The starting design is an antibody Fv directed at a putative restriction endonuclease domain-containing protein from a candidate division KSB1 bacterium. Structures and outcomes here are all computed, with each effect reflecting a model's assessment of the interface rather than a measurement.

Target: MAPDLAIEILSPSASFDKVMEKVEEYLPAGVKIVWLIISSTREVLACKPEGKHSVRDVLTAPELLPGFALPVQDIFAGVEAAPVSQ

Starting design: VH: EVQLVESGGGLVKPGGSLKLSCAASGFTISDYHMSWVRQSPEKRLEWVATIGKRTSYKYYPDSVKGRFTISRDNAKNTLYLQMSSLRSDDTAIYYCTRNKGSSTAFDYWGQGTILTVSS VL: DIVVTQSPKFMSTSAGDRVSITCKARQDIYDSLNWYQQKPGQSPKLLIYRASTRHTGVPDRFTGSGSGTDFTLTISSVQSEDVADYFCQQSDTPPLTFGAGTKLELK

In silico complex, binder last:
Amino acid sequence: MAPDLAIEILSPSASFDKVMEKVEEYLPAGVKIVWLIISSTREVLACKPEGKHSVRDVLTAPELLPGFALPVQDIFAGVEAAPVSQ
Amino acid sequence: EVQLVESGGGLVKPGGSLKLSCAASGFTISDYHMSWVRQSPEKRLEWVATIGKRTSYKYYPDSVKGRFTISRDNAKNTLYLQMSSLRSDDTAIYYCTRNKGSSTAFDYWGQGTILTVSS
Amino acid sequence: DIVVTQSPKFMSTSAGDRVSITCKARQDIYDSLNWYQQKPGQSPKLLIYRASTRHTGVPDRFTGSGSGTDFTLTISSVQSEDVADYFCQQSDTPPLTFGAGTKLELK
Repeated sequence: MAPDLAIEILSPSASFDKVMEKVEEYLPAGVKIVWLIISSTREVLACKPEGKHSVRDVLTAPELLPGFALPVQDIFAGVEAAPVSQ
Repeated sequence: EVQLVESGGGLVKPGGSLKLSCAASGFTISDYHMSWVRQSPEKRLEWVATIGKRTSYKYYPDSVKGRFTISRDNAKNTLYLQMSSLRSDDTAIYYCTRNKGSSTAFDYWGQGTILTVSS
Repeated sequence: DIVVTQSPKFMSTSAGDRVSITCKARQDIYDSLNWYQQKPGQSPKLLIYRASTRHTGVPDRFTGSGSGTDFTLTISSVQSEDVADYFCQQSDTPPLTFGAGTKLELK
């Protein structure tokens, strides 16, 4: 039984291929909303069967969590961007 | 044997539109992420679009976002690239490519189709 | 955008020589670096993916190495059929980006 909402926190080492892998795993399995927390770009990719949207300001899911609102900057408090080598 | 055959290139004026096709054989297109990559006259390679194998999610660089649309017809085993608002710097050879498994390496490339955007 | 910089731009060598081409990313891309060969008049072909894994059918003389920001493609004994342009490509962060290429010629 697939959950209604899946939240995946991607490590800084996770590549774009990992983003695609998770979307292709969860949505065909019947998950209604996938939130991919992408620390390297400090955004959340909100993915649904009908499409995806990058969220950088306030994260909501009115169809599943009425009234829920989480500032994206609060998700990344204390989380560093991917390391930059010289 | 895996084959990708592009078609639909040609000469177009700036602001014009054109749709490229890529006929795939030797594999089922819906089992793979598929991409378009272009090569400028200066031989620079640029990723243009990717479509997700099951979700059909579409990914683009900012240079083409809003102007190009990748799509596919699984029944015809064919990949497409719809291009609009074409500019002279869109002039290139356009390659249909298959993504390798879980990586964004392009393991099969067609022979390419040429788009020229010129007044 | 993650810029990847190839060097050298041109290389002239003799058959049987060992040659190395470098690709440097502006930031850590871990092992998300691929190499392609493009012979004159042909489309690119995948040589190496994930920094060091040889694609099917690629001769053993082609070796990929490196991680993080510094990557190398080595050809241990250049053959005449290796005359081509070589490109690196990062797959860590979109947009996916290619190096400017290295042209390998025989003397």

With each chain numbered sequentially, heavy-chain CDR-H2 lies along the target's helical residues M20, V23, E24, L27 and P28 and reaches the strand residues K48, G51 and K52. CDR-H3 hydrogen-bonds to target D17, while the light chain meets target P12, S13 and F16. This design is the first reference, the one against which variants are judged until another improves on it.

## Round 1: heavy-chain R54S+T104D

R54, in CDR-H2, rests on target P28 and bonds through its backbone to E24. T104, in CDR-H3, hydrogen-bonds to target D17. The pair brings a large predicted loss, with no reliable binding pose. A carboxylate beside D17 could be repulsive, and serine offers P28 little surface, but the effects can't be separated.

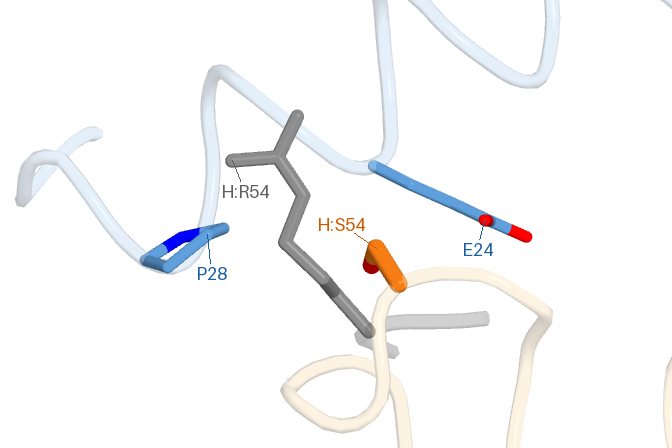
Heavy-chain R54S near target E24 and P28, with the old side chain gray, the new one orange and target residues blue. Dashes in these pictures mark polar contacts in a single prediction; only those that persist from model to model count as bonds in the text.

## Round 2: light-chain Y30K

Y30, in CDR-L1, lies against target P12 and S13. Lysine gives a predicted loss. It touches S13 and bonds to its backbone, and light-chain D92 picks up target S15, but the P12 contact disappears. A ring probably suits proline better than a flexible, charged chain does.

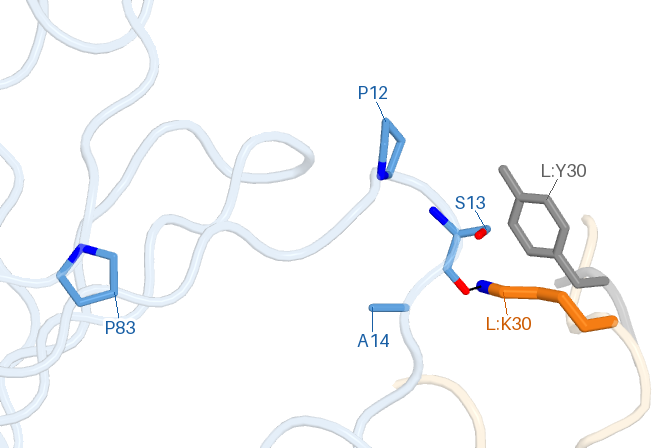
Light-chain Y30K beside target P12, S13 and A14.

## Round 3: heavy-chain K53R + light-chain Y30R

K53, in CDR-H2, only grazes target E24, while Y30 covers P12 and S13. Again the result is a predicted loss. R53 stays at the margin, and R30 behaves like the lysine, bonding to the S13 backbone but leaving P12. That points toward position 30, though this pair doesn't isolate it.

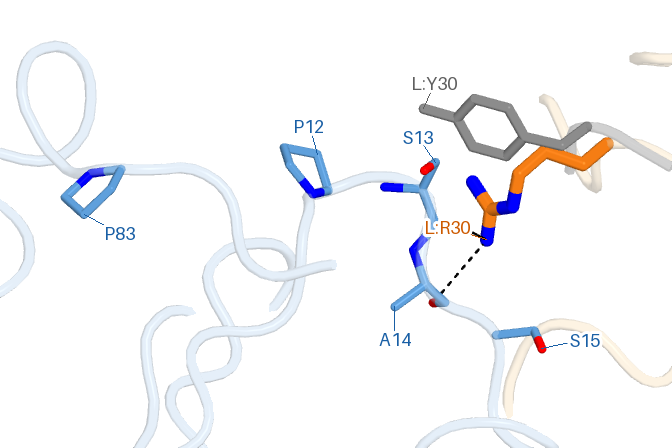
Light-chain Y30R beside target P12, S13 and A14.

## Round 4: heavy-chain K53Y+Y57M

K53 hardly reaches target E24. Y57, also in CDR-H2, touches target V23, L27, C47, K48, G51 and K52, and bonds to the backbones of K48 and G51. Together the replacements yield a predicted gain and become the reference.

Y53 now lies against E24, while M57 keeps only V23, G51 and K52. Heavy-chain T104 also gains target M20, and light-chain L96 gains F16. The Fv may sit more snugly on the helix, but neither replacement can take the credit alone.

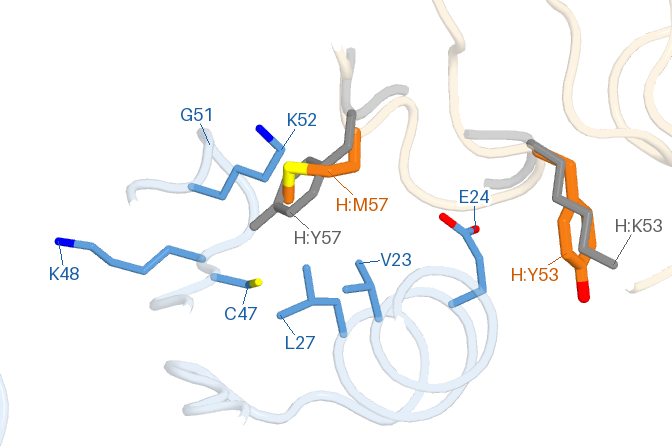
Heavy-chain K53Y+Y57M with target V23, E24, L27, G51 and K52.

## Round 5: heavy-chain H33W

H33, in CDR-H1, sits against target M20 and E24. With tryptophan the predicted loss is large, and the model finds no convincing pose. The bigger ring probably doesn't fit so close to the helix.

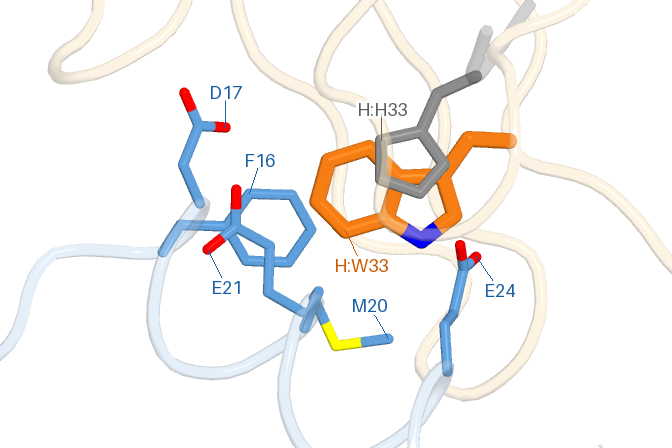
Heavy-chain H33W facing target M20 and E24.

## Round 6: heavy-chain R54F+S102Y

R54 contacts target E24 and P28, and S102, in CDR-H3, just brushes D17. A large predicted loss follows, leaving the pose uncertain. Removing a positive charge near E24 or crowding D17 could each be responsible.

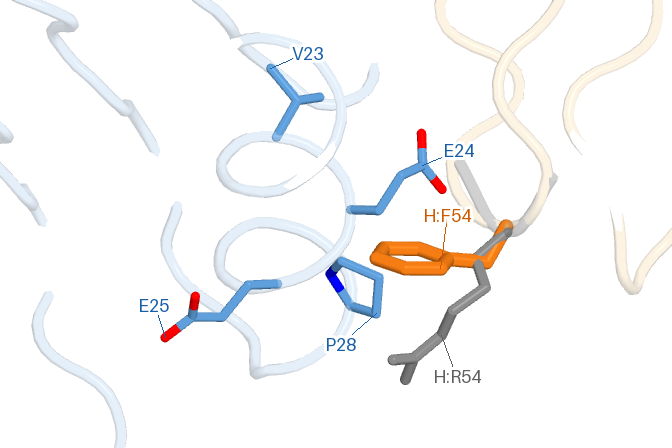
Heavy-chain R54F, overlaid on the earlier design's pose, near target E24 and P28.

## Round 7: light-chain L96W

L96, in CDR-L3, touches target F16. Tryptophan causes a large predicted loss, and no dependable pose emerges. It is hydrophobic too, but likely takes up space that F16 needs.

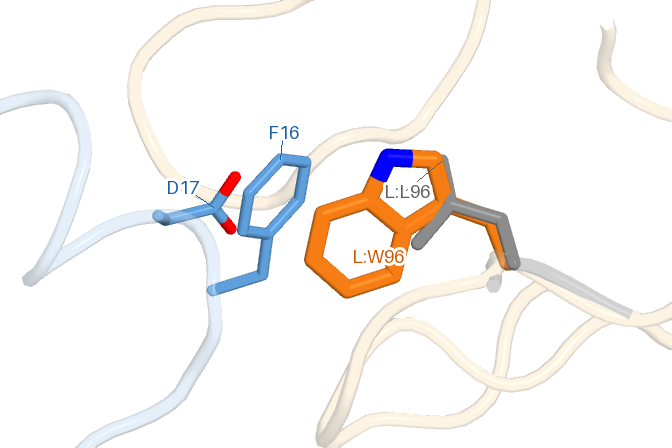
Light-chain L96W, overlaid on the earlier design's pose, beside target F16 and D17.

## Round 8: heavy-chain Y59L

Y59, in CDR-H2, spans target F16, M20 and K52. The predicted loss with leucine is large, and the complex can't be placed with confidence. A shorter, branched side chain presumably can't bridge those residues as the flat ring does.

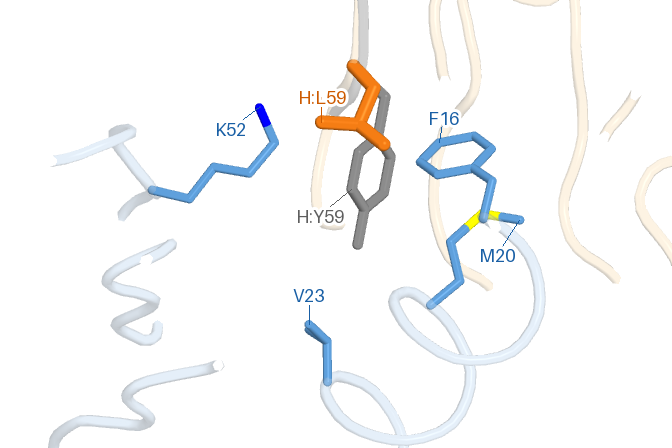
Heavy-chain Y59L, overlaid on the earlier design's pose, among target F16, M20 and K52.

## Round 9: light-chain S91D

S91, in CDR-L3, only skims target S15, F16 and D17. Aspartate produces a predicted gain and joins the reference.

D91 makes a backbone-to-backbone hydrogen bond with F16. Heavy-chain T50 touches target M20, and T104 trades its hydrogen bonds to D17 for simple packing. An acid near D17 is an unexpected success, and since the new bond uses no side chain, a shift in the loop may be responsible.

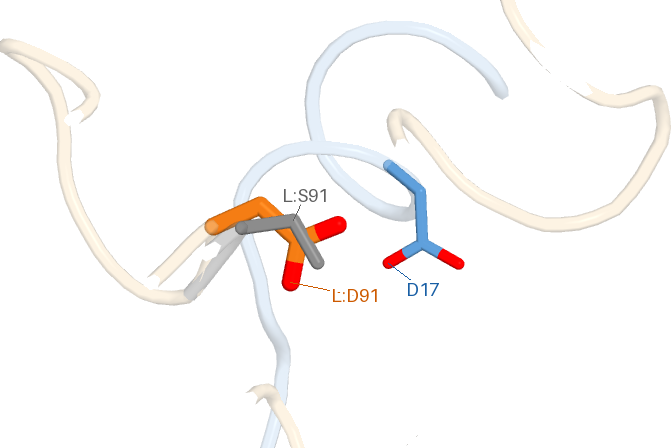
Light-chain S91D near target D17.

## Round 10: light-chain D92E

D92, next along CDR-L3, shares a backbone-to-backbone bond with target F16. Lengthening it to glutamate leads to a predicted loss. The bond survives and E92 adds contact with S15, so the contacts don't explain the result.

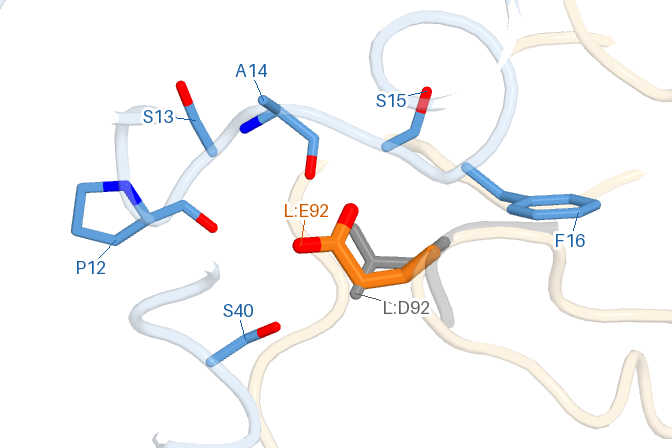
Light-chain D92E alongside target S13, A14, S15 and F16.

## Round 11: light-chain P94L

P94, also in CDR-L3, rests on target F16. Here the model returns a large predicted loss and no trustworthy pose. Proline probably both shapes the loop and offers F16 a compact surface, which leucine may not reproduce.

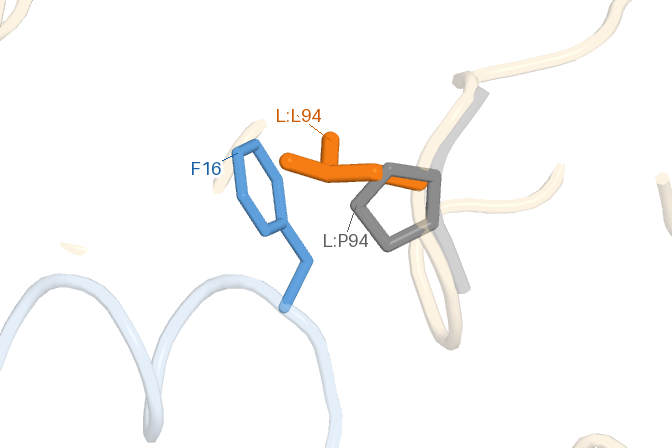
Light-chain P94L, overlaid on the earlier design's pose, next to target F16.

## Round 12: light-chain D91H

D91 holds target F16 through a backbone bond. Histidine leaves the prediction essentially unchanged, so D91 stays. H91 bonds to target D17 instead, heavy-chain T104 regains its hydrogen bonds to D17, and heavy-chain W47 touches F16. The two arrangements seem comparable, suggesting that negative charge isn't essential here.

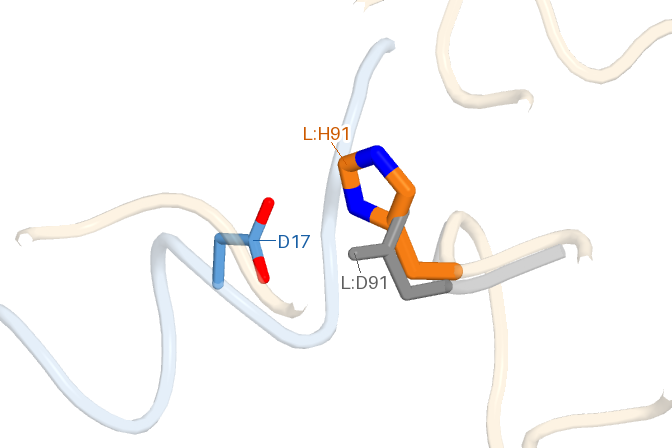
Light-chain D91H near target D17.

## Round 13: heavy-chain G52K+M57A

G52, in CDR-H2, makes only glancing contact with target M20 and E24, while M57 touches V23, G51 and K52. The combination suffers a large predicted loss, with no well-defined pose. Lysine may crowd the helix and alanine may leave a gap, and either could be enough.

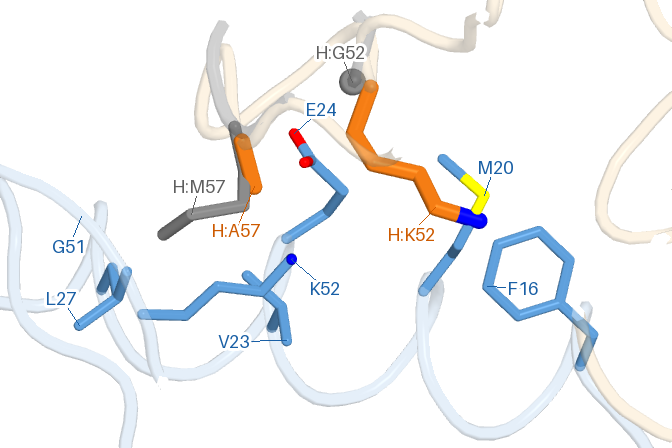
Heavy-chain G52K+M57A, overlaid on the earlier design's pose, with target M20, V23, E24, G51 and K52.

## Round 14: heavy-chain Y59M

Y59 bridges target F16, M20 and K52. Methionine, like leucine, gives a large predicted loss without a credible pose. Both results suggest that hydrophobicity alone isn't enough, and that tyrosine's ring or hydroxyl matters.

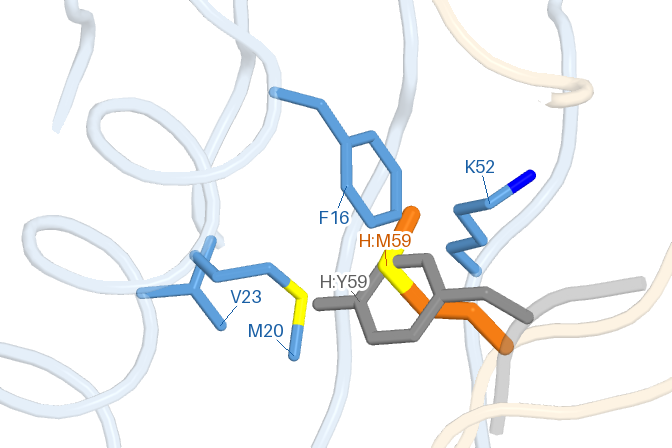
Heavy-chain Y59M among target F16, M20, V23 and K52.

## Round 15: light-chain D92K

D92 contributes its backbone bond to target F16. Reversing the charge delivers a predicted gain, and K92 enters the reference.

The F16 bond remains, and lysine now lies along target S13 and A14 and bonds to the backbones of P12 and A14, although heavy-chain T50 loses M20. Its amine can donate hydrogen bonds to backbone carbonyls, which neither carboxylate can. That would explain why extra length pays off with lysine but not glutamate.

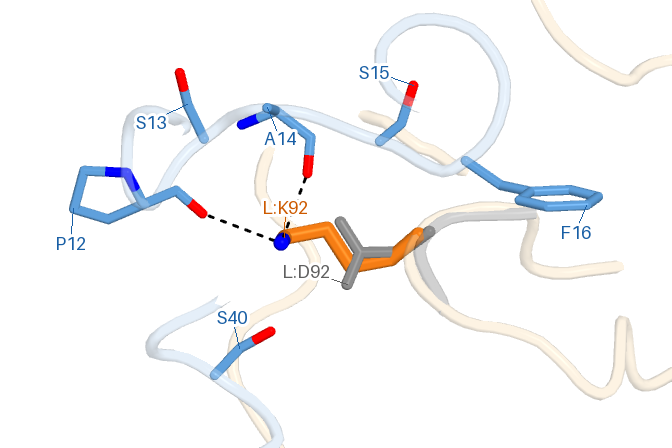
Light-chain D92K along target P12, S13, A14 and F16.

## Round 16: light-chain L96A

L96 sits against target F16. Trimming it to alanine results in a large predicted loss. A96 has no consistent target contact, and F16 also loses its packing with heavy-chain T104 and its bond to light-chain D91. New contacts from heavy-chain S102 to target E21 and light-chain K92 to S15 don't compensate. Since tryptophan also fares badly, this spot seems to need a medium-sized side chain.

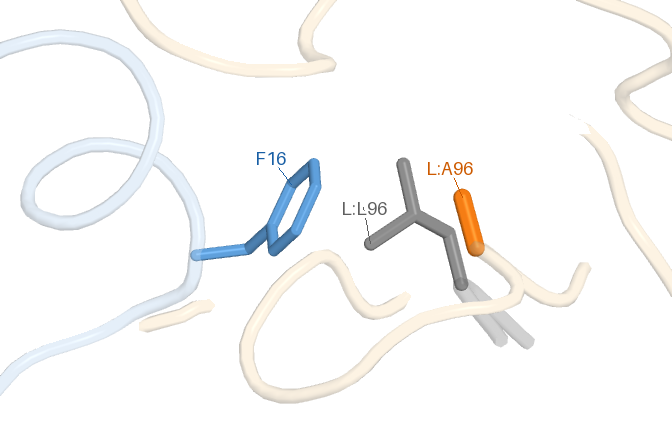
Light-chain L96A beside target F16.

## Round 17: heavy-chain G52H

G52 makes only faint contact with target E24. Histidine brings a large predicted loss, despite touching M20, V23 and E24 and bonding to the M20 backbone. Heavy-chain Y53 gains a bond to E24, and the light chain gains contacts with target S15 and S85. However, heavy-chain R54 and T55 lose their backbone bonds to E24, and H33 loses its contact there. Glycine probably lets the loop approach closely, and a side chain wedges it away.

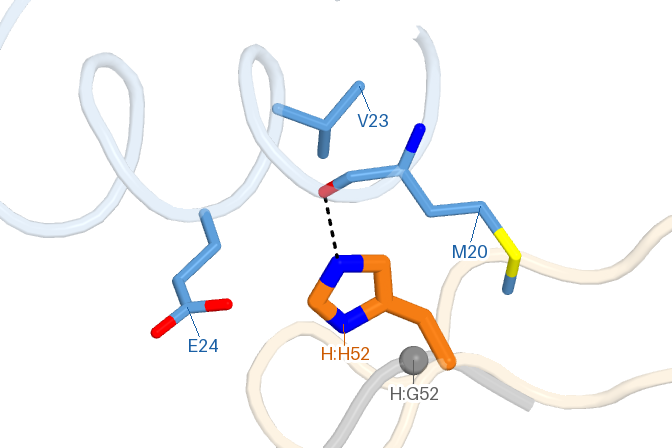
Heavy-chain G52H against target M20, V23 and E24.

## What the target wants

The best design comes from round 15 and carries heavy-chain K53Y+Y57M and light-chain S91D+D92K. It shows a large predicted gain over the start, with a confidently modelled interface.

Final design: VH: EVQLVESGGGLVKPGGSLKLSCAASGFTISDYHMSWVRQSPEKRLEWVATIGYRTSMKYYPDSVKGRFTISRDNAKNTLYLQMSSLRSDDTAIYYCTRNKGSSTAFDYWGQGTILTVSS VL: DIVVTQSPKFMSTSAGDRVSITCKARQDIYDSLNWYQQKPGQSPKLLIYRASTRHTGVPDRFTGSGSGTDFTLTISSVQSEDVADYFCQQDKTPPLTFGAGTKLELK

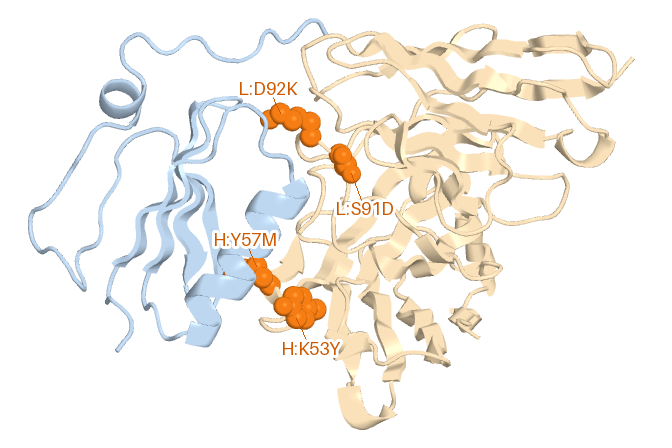
The final complex, with the target pale blue, the binder pale orange and side chains that differ from the start as orange spheres.

The predictions favor a closely fitted pocket for target F16, with tyrosine at heavy-chain 59, proline at light-chain 94 and leucine at light-chain 96. The backbones of light-chain 91 and 92 bond to F16, and aspartate or histidine serves at 91. Along the target's P12–A14 loop, they favor lysine over an acid at light-chain 92, and tyrosine over a basic residue at light-chain 30.

On the target helix, they favor glycine at heavy-chain 52 and histidine over tryptophan at 33, leaving heavy-chain R54 and T55 close enough to bond to E24. Heavy-chain Y53 and M57 are supported as a pair. Heavy-chain R54 and T104 are reasonable to keep, though they were only replaced in combinations.

The main things to avoid are added bulk against the helix and changes to the size or shape of the side chains around F16, since extra contacts elsewhere don't make up for disturbing either site in these predictions.